# Tuning a helical minibinder against a thioredoxin domain-containing protein

The target was a thioredoxin domain-containing protein from Gammaproteobacteria. The site considered here is built mostly from loops, with an adjoining short stretch of helix, and the binder was a three-helix miniprotein of 70 residues. Every structure and every verdict on binding came from prediction, with nothing measured in the laboratory.

Target sequence: MNRLTALRTMLWAALMAASSAAVGAPPGGVPGIAPGSPAPEIAGPMLRGEPLRLSGLRGKVVLVDFWASYCGPCILAMPEINRIRTDLHAQGHAQHFEVVGVAMDRESDKAEQFLGRVSVDYPIIIDTLGLAAHSYGVWRLPATYLIDAEGTIQRIWYGFGDTFAADIRHYAEAFLAARDGPDAP

Starting binder: DYYFFQRMKEQEEKFKKKYEKLLEKIKSGKGSAEEIAKEQKKLLKMYKKMQKEDPEFFKEHQEEMKKLLQ

Co-folded model of the target and the binder:
């Protein structure tokens, strides 16, 4: 290994270690990021929608979905998430429910090409440098985070399975109801 | 040879410092969404310039990240 390769490996090992520190040792959970934790901030360049910070969505139940163009299951997951958003917005929750996609592609044009095949209507940030992924300790895709109106992570889904859409819809509806209280319209 | 490695070391440390500073700025809530997006684009330009000047630069990280996230 030449010295240039060693220096680059050392730099990226530090970045990889920082990226994986929050997700390391999951004996049923991920240290640092778990239900009950504050949702780490998200901001960055947009592939879709107006510039945003996750903290600017306080008051809403937010679903954050990490994906990439090379993620096979994301082809199935993203349309289901989009349908949940569309349905909840049609049911009167447009002011209190949002989805934020976080594309993890290193090349934004690959993420753009993927979005030509998977049409979604929600805002999408491109996380080419892994800043959001690092903060959340993302280790598997898709990674989907349900965040309540106070900015607290309430549920996390890793991967894609048969109950994916039903679980997400169930918990999104529950936290929308909890946000409004029993007497809210 | 020595001056080449010194320059690469300096560039990598500068990138790491900017990356960590931007990450901390995001985490602390400082800066608008537009400002953060602009700073990320500038940092991405720096990354791509370093990669273009040395095509092996960060190559191992890209492959490792793809493996971890599949």
């Amino acid at each position: 290994m030449n010295r240039l390769t060693a220096l680059r490996t050392m730099l990226w090992a530090a970045l990889m270690a920082a990226s994986s520190a929050a997700v390391g040792a999951p004996p049923g959970g991920v240290p640092g990021i778990a239900p009950g934790s504050p949702a780490p901030e998200i901001a960055g360049p947009m592939l879709r929608g107006e510039p945003l910070r996750l903290s600017g969505l306080r008051g809403k139940v937010v679903l954050v979905d990490f994906w990439a163009s090379y993620c096979g299951p994301c082809i199935l997951a993203m349309p289901e998430i989009n349908r949940i958003r569309t349905d909840l917005h049609a049911q009167g929750h447009a002011q209190h429910f949002e989805v934020v996609g976080v594309a993890m592609d290193r090349e934004s044009d690959k993420a753009e090409q993927f979005l030509g095949r998977v049409s979604v209507d929600y805002p999408i940030i491109i996380d080419t440098l892994g800043l959001a992924a690092h903060s959340y300790g993302v280790w598997r895709l898709p990674a989907t985070y349900l965040i309540d109106a106070e900015g607290t992570i309430q549920r996390i889904w890793y991967g894609f399975g048969d109950t994916f859409a039903a679980d997400i819809r169930h918990y999104a509806e529950a936290f929308l109801a909890a946000r409004d209280g029993p007497d809210a319209p | 040879d020595y001056y080449f490695f010194q320059r690469m070391k300096e560039q990598e440390e500068k990138f790491k410092k900017k990356y960590e500073k931007l990450l901390e700025k995001i985490k602390s809530g400082k800066g608008s969404a537009e400002e953060i997006a602009k700073e990320q684009k500038k940092l991405l330009k720096m990354y791509k310039k370093m990669q273009k000047e040395d095509p092996e630069f960060f190559k191992e990280h890209q492959e490792e990240m793809k493996k971890l996230l599949q």

In the starting model, the binder's first two helices gathered around target Leu129 and Leu131, and the second also lay along the loop from Ala43 to Pro45. The turn between these helices met target Arg53. The third helix reached toward target Arg106, and both ends of the binder touched the target's N-terminal segment. Each variant was compared with the parent sequence, meaning the best design up to that point.

## Ile26His

Ile26His was predicted to impair binding severely. Binder Ile26, late in the first helix, had rested against target Glu41 and Leu131 while its backbone hydrogen-bonded to Arg53. The histidine variant could not be placed reliably on the target. A flat, polar ring was probably a poor replacement for a branched hydrocarbon beside Leu131, and the parent sequence was retained.

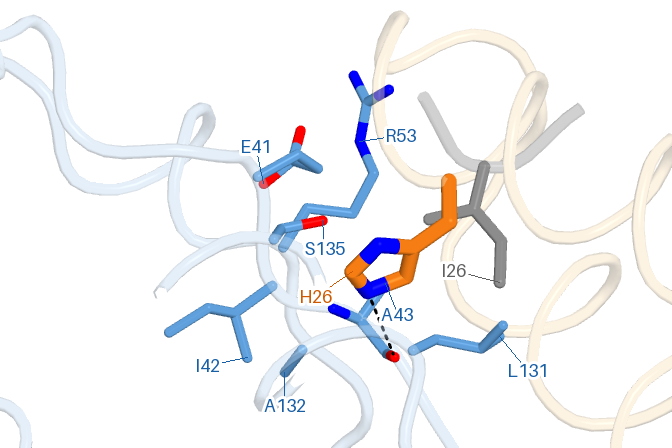
Ile26His near target Glu41, Arg53 and Leu131, with the old side chain in gray, the new one in orange and target residues in blue. Each close-up shows one of several predicted models, with close polar atoms joined by dashes; only those that persist from model to model count as bonds in the text.

## Lys41Ile

Lys41Ile left predicted binding essentially unchanged. In the binder's second helix, lysine and isoleucine both leaned on target Pro45, suggesting that this contact needed only some aliphatic surface and not a charge. New contacts elsewhere, from binder Phe15 to target Leu15 and binder Leu69 to target Tyr70, brought no net benefit. Lys41 stayed.

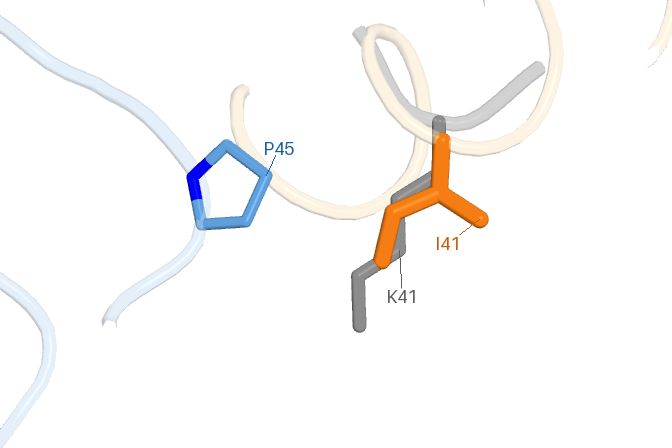
Lys41Ile beside target Pro45.

## Ile36Asp

Ile36Asp was predicted to diminish binding and was discarded. Binder Ile36, in the second helix, had covered target Ala43, whereas the aspartate variant gave no trustworthy model of the complex. A carboxylate against a methyl group would likely give up water without finding a polar partner in return.

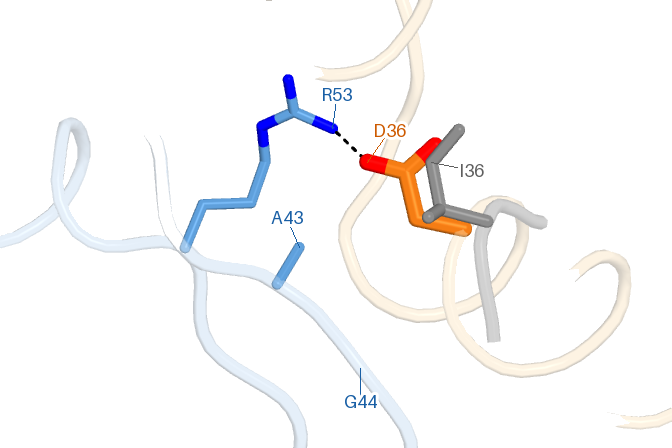
Ile36Asp with target Ala43, Gly44 and Arg53.

## Tyr19Phe

Tyr19Phe was predicted to impair binding. From the first helix, binder Tyr19 had contacted target Leu129 and Leu131 and hydrogen-bonded to the Leu129 backbone. Phenylalanine keeps the ring but lacks the hydroxyl, and with it the binder's placement became uncertain. The hydrogen bond therefore seemed to matter, and the substitution was dropped.

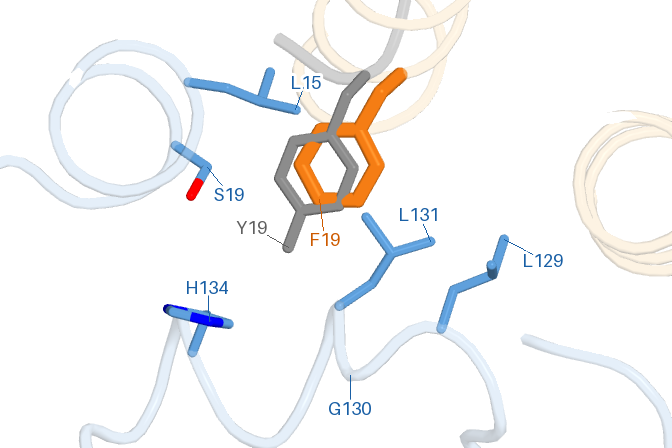
Tyr19Phe near target Leu129, Gly130, Leu131 and His134.

## Gly31Phe and Glu60Asp

Together, Gly31Phe and Glu60Asp were predicted to diminish binding. Binder Gly31, in the turn after the first helix, had made a backbone hydrogen bond to target Arg53, and Glu60, in the third helix, had hydrogen-bonded to target Thr9. No dependable complex emerged for the pair. Phenylalanine may have strained a turn suited to glycine, or the shorter aspartate may have fallen short of its partner. Neither was kept.

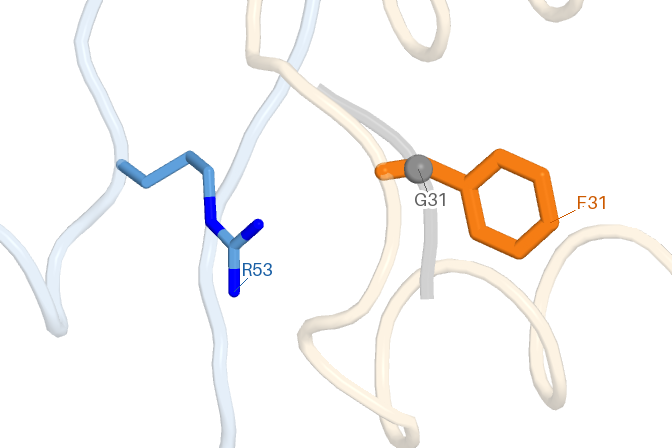
Gly31Phe beside target Arg53.

## Leu23Phe

Leu23Phe was predicted to impair binding and was set aside. Binder Leu23, in the first helix, had nestled against target Leu131 and His134. Phenylalanine kept those partners and also reached Ser135, while at the far end binder Leu69 exchanged target Val138 for Tyr70. These contacts do not explain the decline, though they show that touching more of the target need not help.

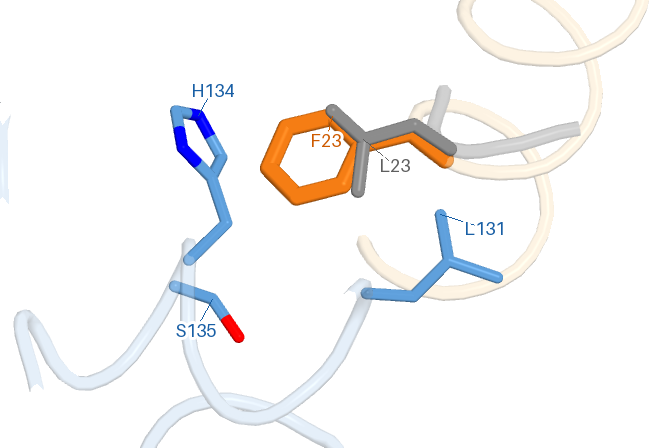
Leu23Phe with target Leu131, His134 and Ser135.

## Ala33Tyr and Tyr47Trp

A large drop in predicted binding followed Ala33Tyr with Tyr47Trp, and both were rejected. Binder Ala33, at the start of the second helix, had sat against target Pro51 and Leu52, while Tyr47, farther along, only grazed target Leu129. The variant had no well-defined bound position. Crowding where the small alanine had fitted is plausible, but the tryptophan could also have contributed.

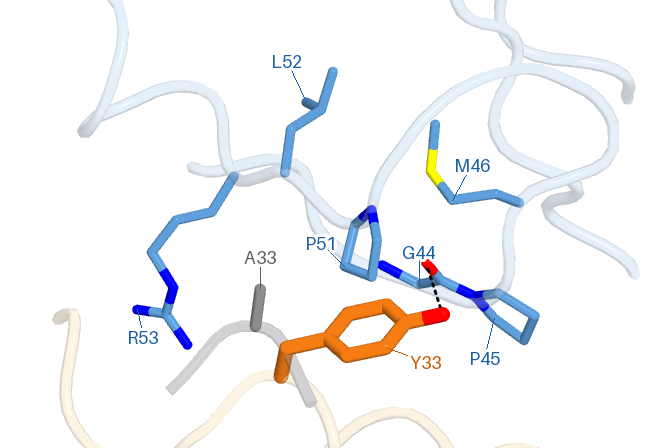
Ala33Tyr among target Pro45, Pro51, Leu52 and Arg53.

## Tyr19Trp

Tyr19Trp was predicted to boost binding and became the parent sequence. Like tyrosine, binder Trp19 hydrogen-bonded to the backbone of target Leu129, but its packing moved from Leu129 and Leu131 to Leu131 and His134. Binder Phe15 now covered Leu129, and binder Tyr47 gained a hydrogen bond to target Arg106. The indole appeared to supply the donor that phenylalanine lacked, along with a broader face than tyrosine offered.

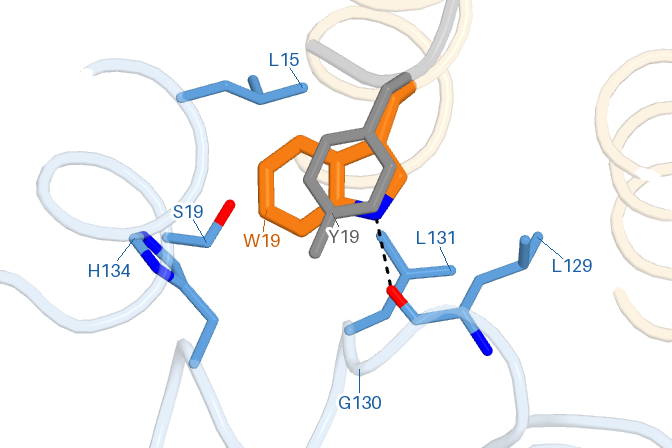
Tyr19Trp near target Leu129, Gly130, Leu131 and His134.

## Tyr47Glu and Leu69Arg

The combination of Tyr47Glu and Leu69Arg was predicted to improve binding, and both were carried forward. Binder Tyr47 had touched target Trp12 and hydrogen-bonded to Arg106, whereas glutamate merely brushed Leu129. Near the end of the third helix, binder Leu69 had lain on target Met104. Arginine instead met Gly130 and hydrogen-bonded to the Thr128 backbone, despite approaching the like charge of Arg106.

The binder also shifted on the target, bringing its Gln40 against Leu129 and its Leu68 backbone into a hydrogen bond with His134. This reseating may have mattered, but neither substitution could be credited alone.

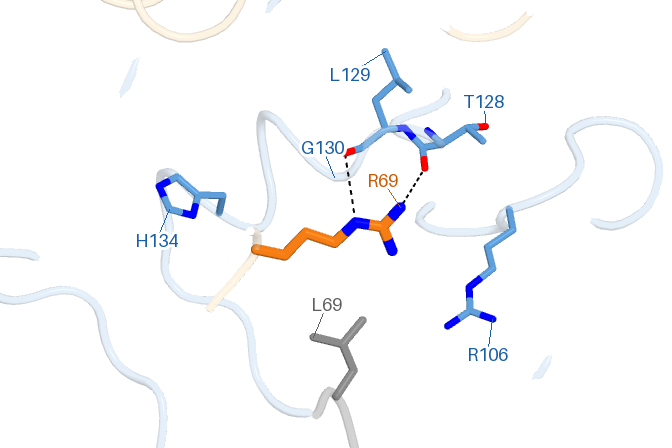
Leu69Arg near target Arg106, Thr128, Gly130 and His134, with the old binder superimposed on the new pose.

## Leu44Tyr

Leu44Tyr was predicted to boost binding and joined the parent sequence. In the second helix, binder Leu44 had contacted target Thr128 and Leu129. Tyrosine kept Thr128 and reached the Arg106 backbone with a hydrogen bond. Binder Lys48 also formed a salt bridge with target Glu107, although the Leu68 bond to His134 disappeared. A longer side chain with a polar tip seemed to suit this more polar edge of the site.

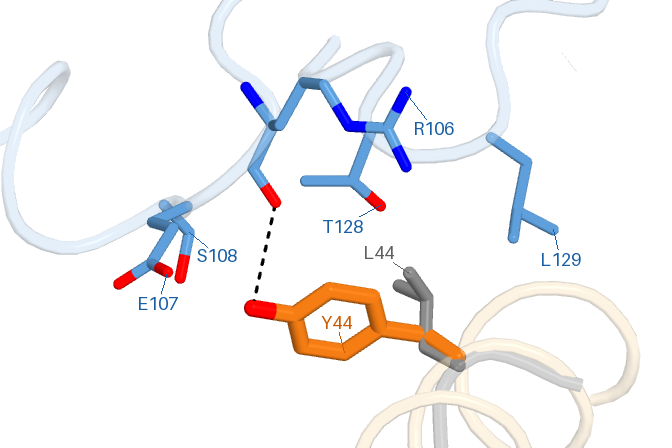
Leu44Tyr with target Arg106, Glu107, Thr128 and Leu129.

## Leu22Tyr

Leu22Tyr was predicted to diminish binding sharply and was not kept. Binder Leu22, in the first helix, had pressed on target Leu131, but tyrosine only skimmed that residue and Ala43. Nearby, binder Trp19 lost its hydrogen bond to Leu129 and its contact with His134, and Phe15 came off Leu129. The larger ring apparently unsettled the whole cluster, which new bonds from binder Gly29 to target Arg53 and binder Gln40 to target Thr128 did not offset.

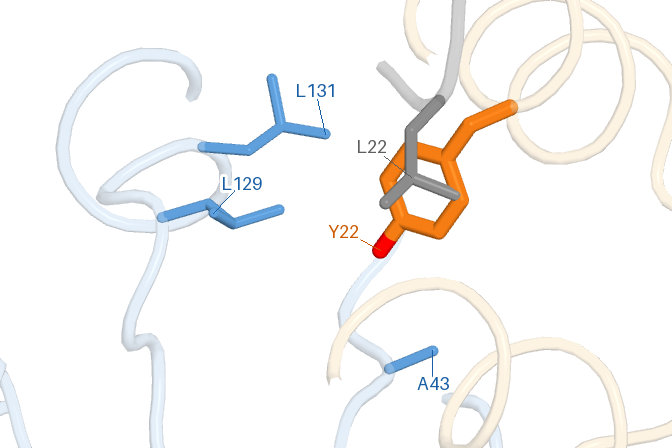
Leu22Tyr near target Ala43, Leu129 and Leu131.

## Glu34Lys and Arg69Ile

Glu34Lys with Arg69Ile was predicted to improve binding, and both entered the parent sequence. Binder position 34, early in the second helix, hardly met target Pro51 with either charge. Binder Arg69 had by now been contacting target Leu129 and hydrogen-bonding to its backbone, still close to Arg106. Isoleucine settled instead on Gly130 and His134 and preserved the main-chain bond to His134, while binder Leu68 regained its own.

Relief of charge repulsion and better nonpolar packing are reasonable explanations, though a contribution from Lys34 could not be excluded.

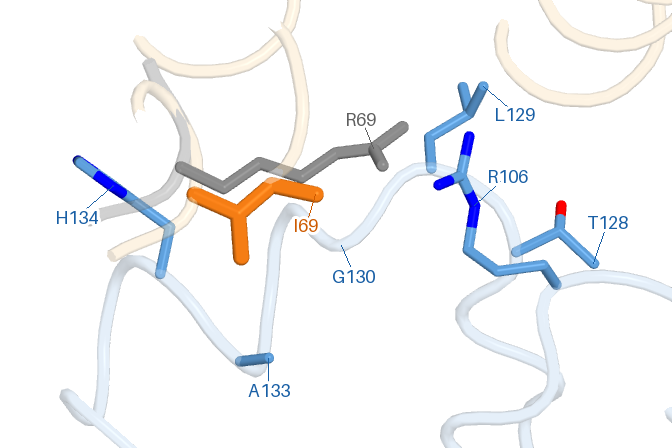
Arg69Ile with target Arg106, Leu129, Gly130 and His134.

## Met65Glu

Met65Glu was predicted to impair binding, so methionine remained. Binder Met65, in the third helix, had only lightly touched target Arg106 and Leu129. Glutamate did not pair with the arginine and instead lay against target Tyr70 in a shifted complex. Binder Leu68 moved to target Trp139 and Leu141, Ile69 left Gly130, and both lost their backbone bonds to His134. Methionine may have helped position this helix despite its slight direct contact.

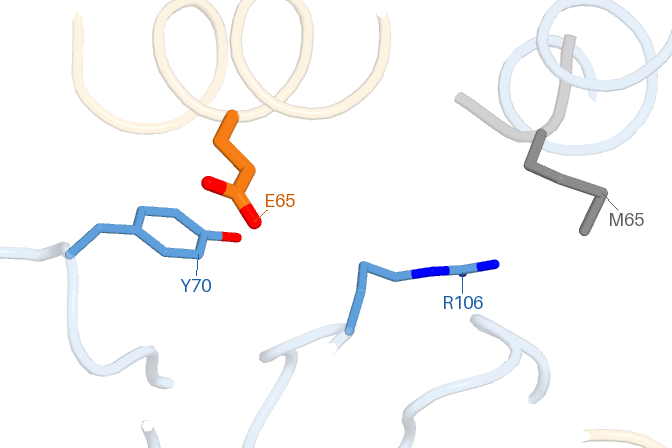
Met65Glu with target Tyr70 and Arg106, the old binder overlaid on the new pose.

## Trp19His and Lys34Ile

Trp19His with Lys34Ile was predicted to impair binding greatly, and neither was adopted. Binder His19 kept target Leu131 but lost tryptophan's hydrogen bond to Leu129 and its contact with His134. Ile34 sat more fully on target Pro51 than lysine had. Elsewhere, binder Leu23 left His134, Ile26 left Leu131, and a salt bridge from binder Glu47 to target Arg106 broke. Histidine can donate a hydrogen bond but may have been too short here, although the pairing leaves its share of the loss uncertain.

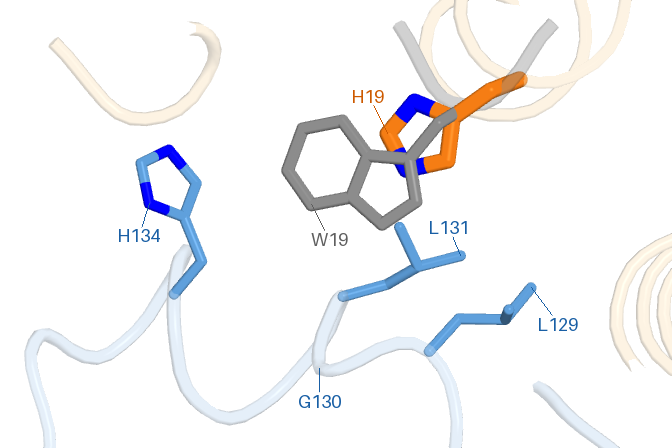
Trp19His near target Leu129, Gly130, Leu131 and His134.

## Ile69Met

Ile69Met was predicted to diminish binding, and isoleucine was retained. Binder Met69 still touched target Gly130 and kept the backbone hydrogen bond to His134, but no longer packed against that histidine. The compact, branched isoleucine probably filled this spot better than a flexible chain.

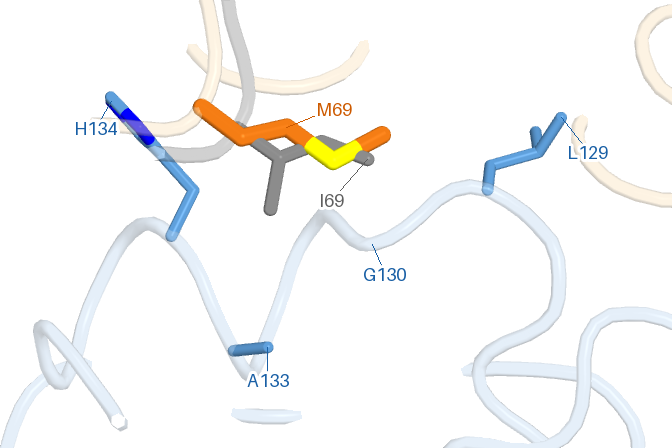
Ile69Met beside target Gly130 and His134.

## The resulting design

The best design overall carried Tyr19Trp, Glu34Lys, Leu44Tyr, Tyr47Glu and Leu69Ile. It was predicted to bind far better than the starting binder, with a confidently modelled interface that no longer involved the target's N-terminal segment.

Final binder: DYYFFQRMKEQEEKFKKKWEKLLEKIKSGKGSAKEIAKEQKKLYKMEKKMQKEDPEFFKEHQEEMKKLIQ

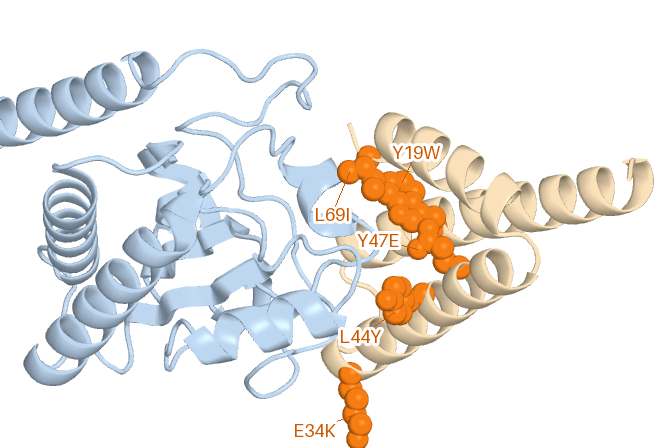
The final complex, with the target in pale blue, the binder in pale orange and side chains that differ from the start as orange spheres.

## What the target wants from a binder

The predictions favored a close, largely nonpolar cover over target Leu129, Leu131 and His134. Binder position 19 did best with a large aromatic able to hydrogen-bond to the Leu129 backbone, tryptophan above tyrosine. Around it, the models preferred aliphatic side chains: leucine at 22 and 23, and isoleucine at 26 and 36. Binder Phe15, Gln40 and Leu43 completed the cover, with Gln40 also bonding to the target Ala43 backbone.

At the edges, the favored design had tyrosine at 44 against target Thr128, glutamate at 47 paired with Arg106, and isoleucine at 69 on Gly130 and His134. It kept the small Gly31 and Ala33 near Arg53 and Pro51, although these, like Glu47, were never tested singly. Position 41 accepted either lysine or isoleucine.

The predictions argued against rings at 22, 23 and 26, acidic residues at 36 and 65, methionine at 69, and any side chain at 19 that gave up the hydrogen bond to Leu129.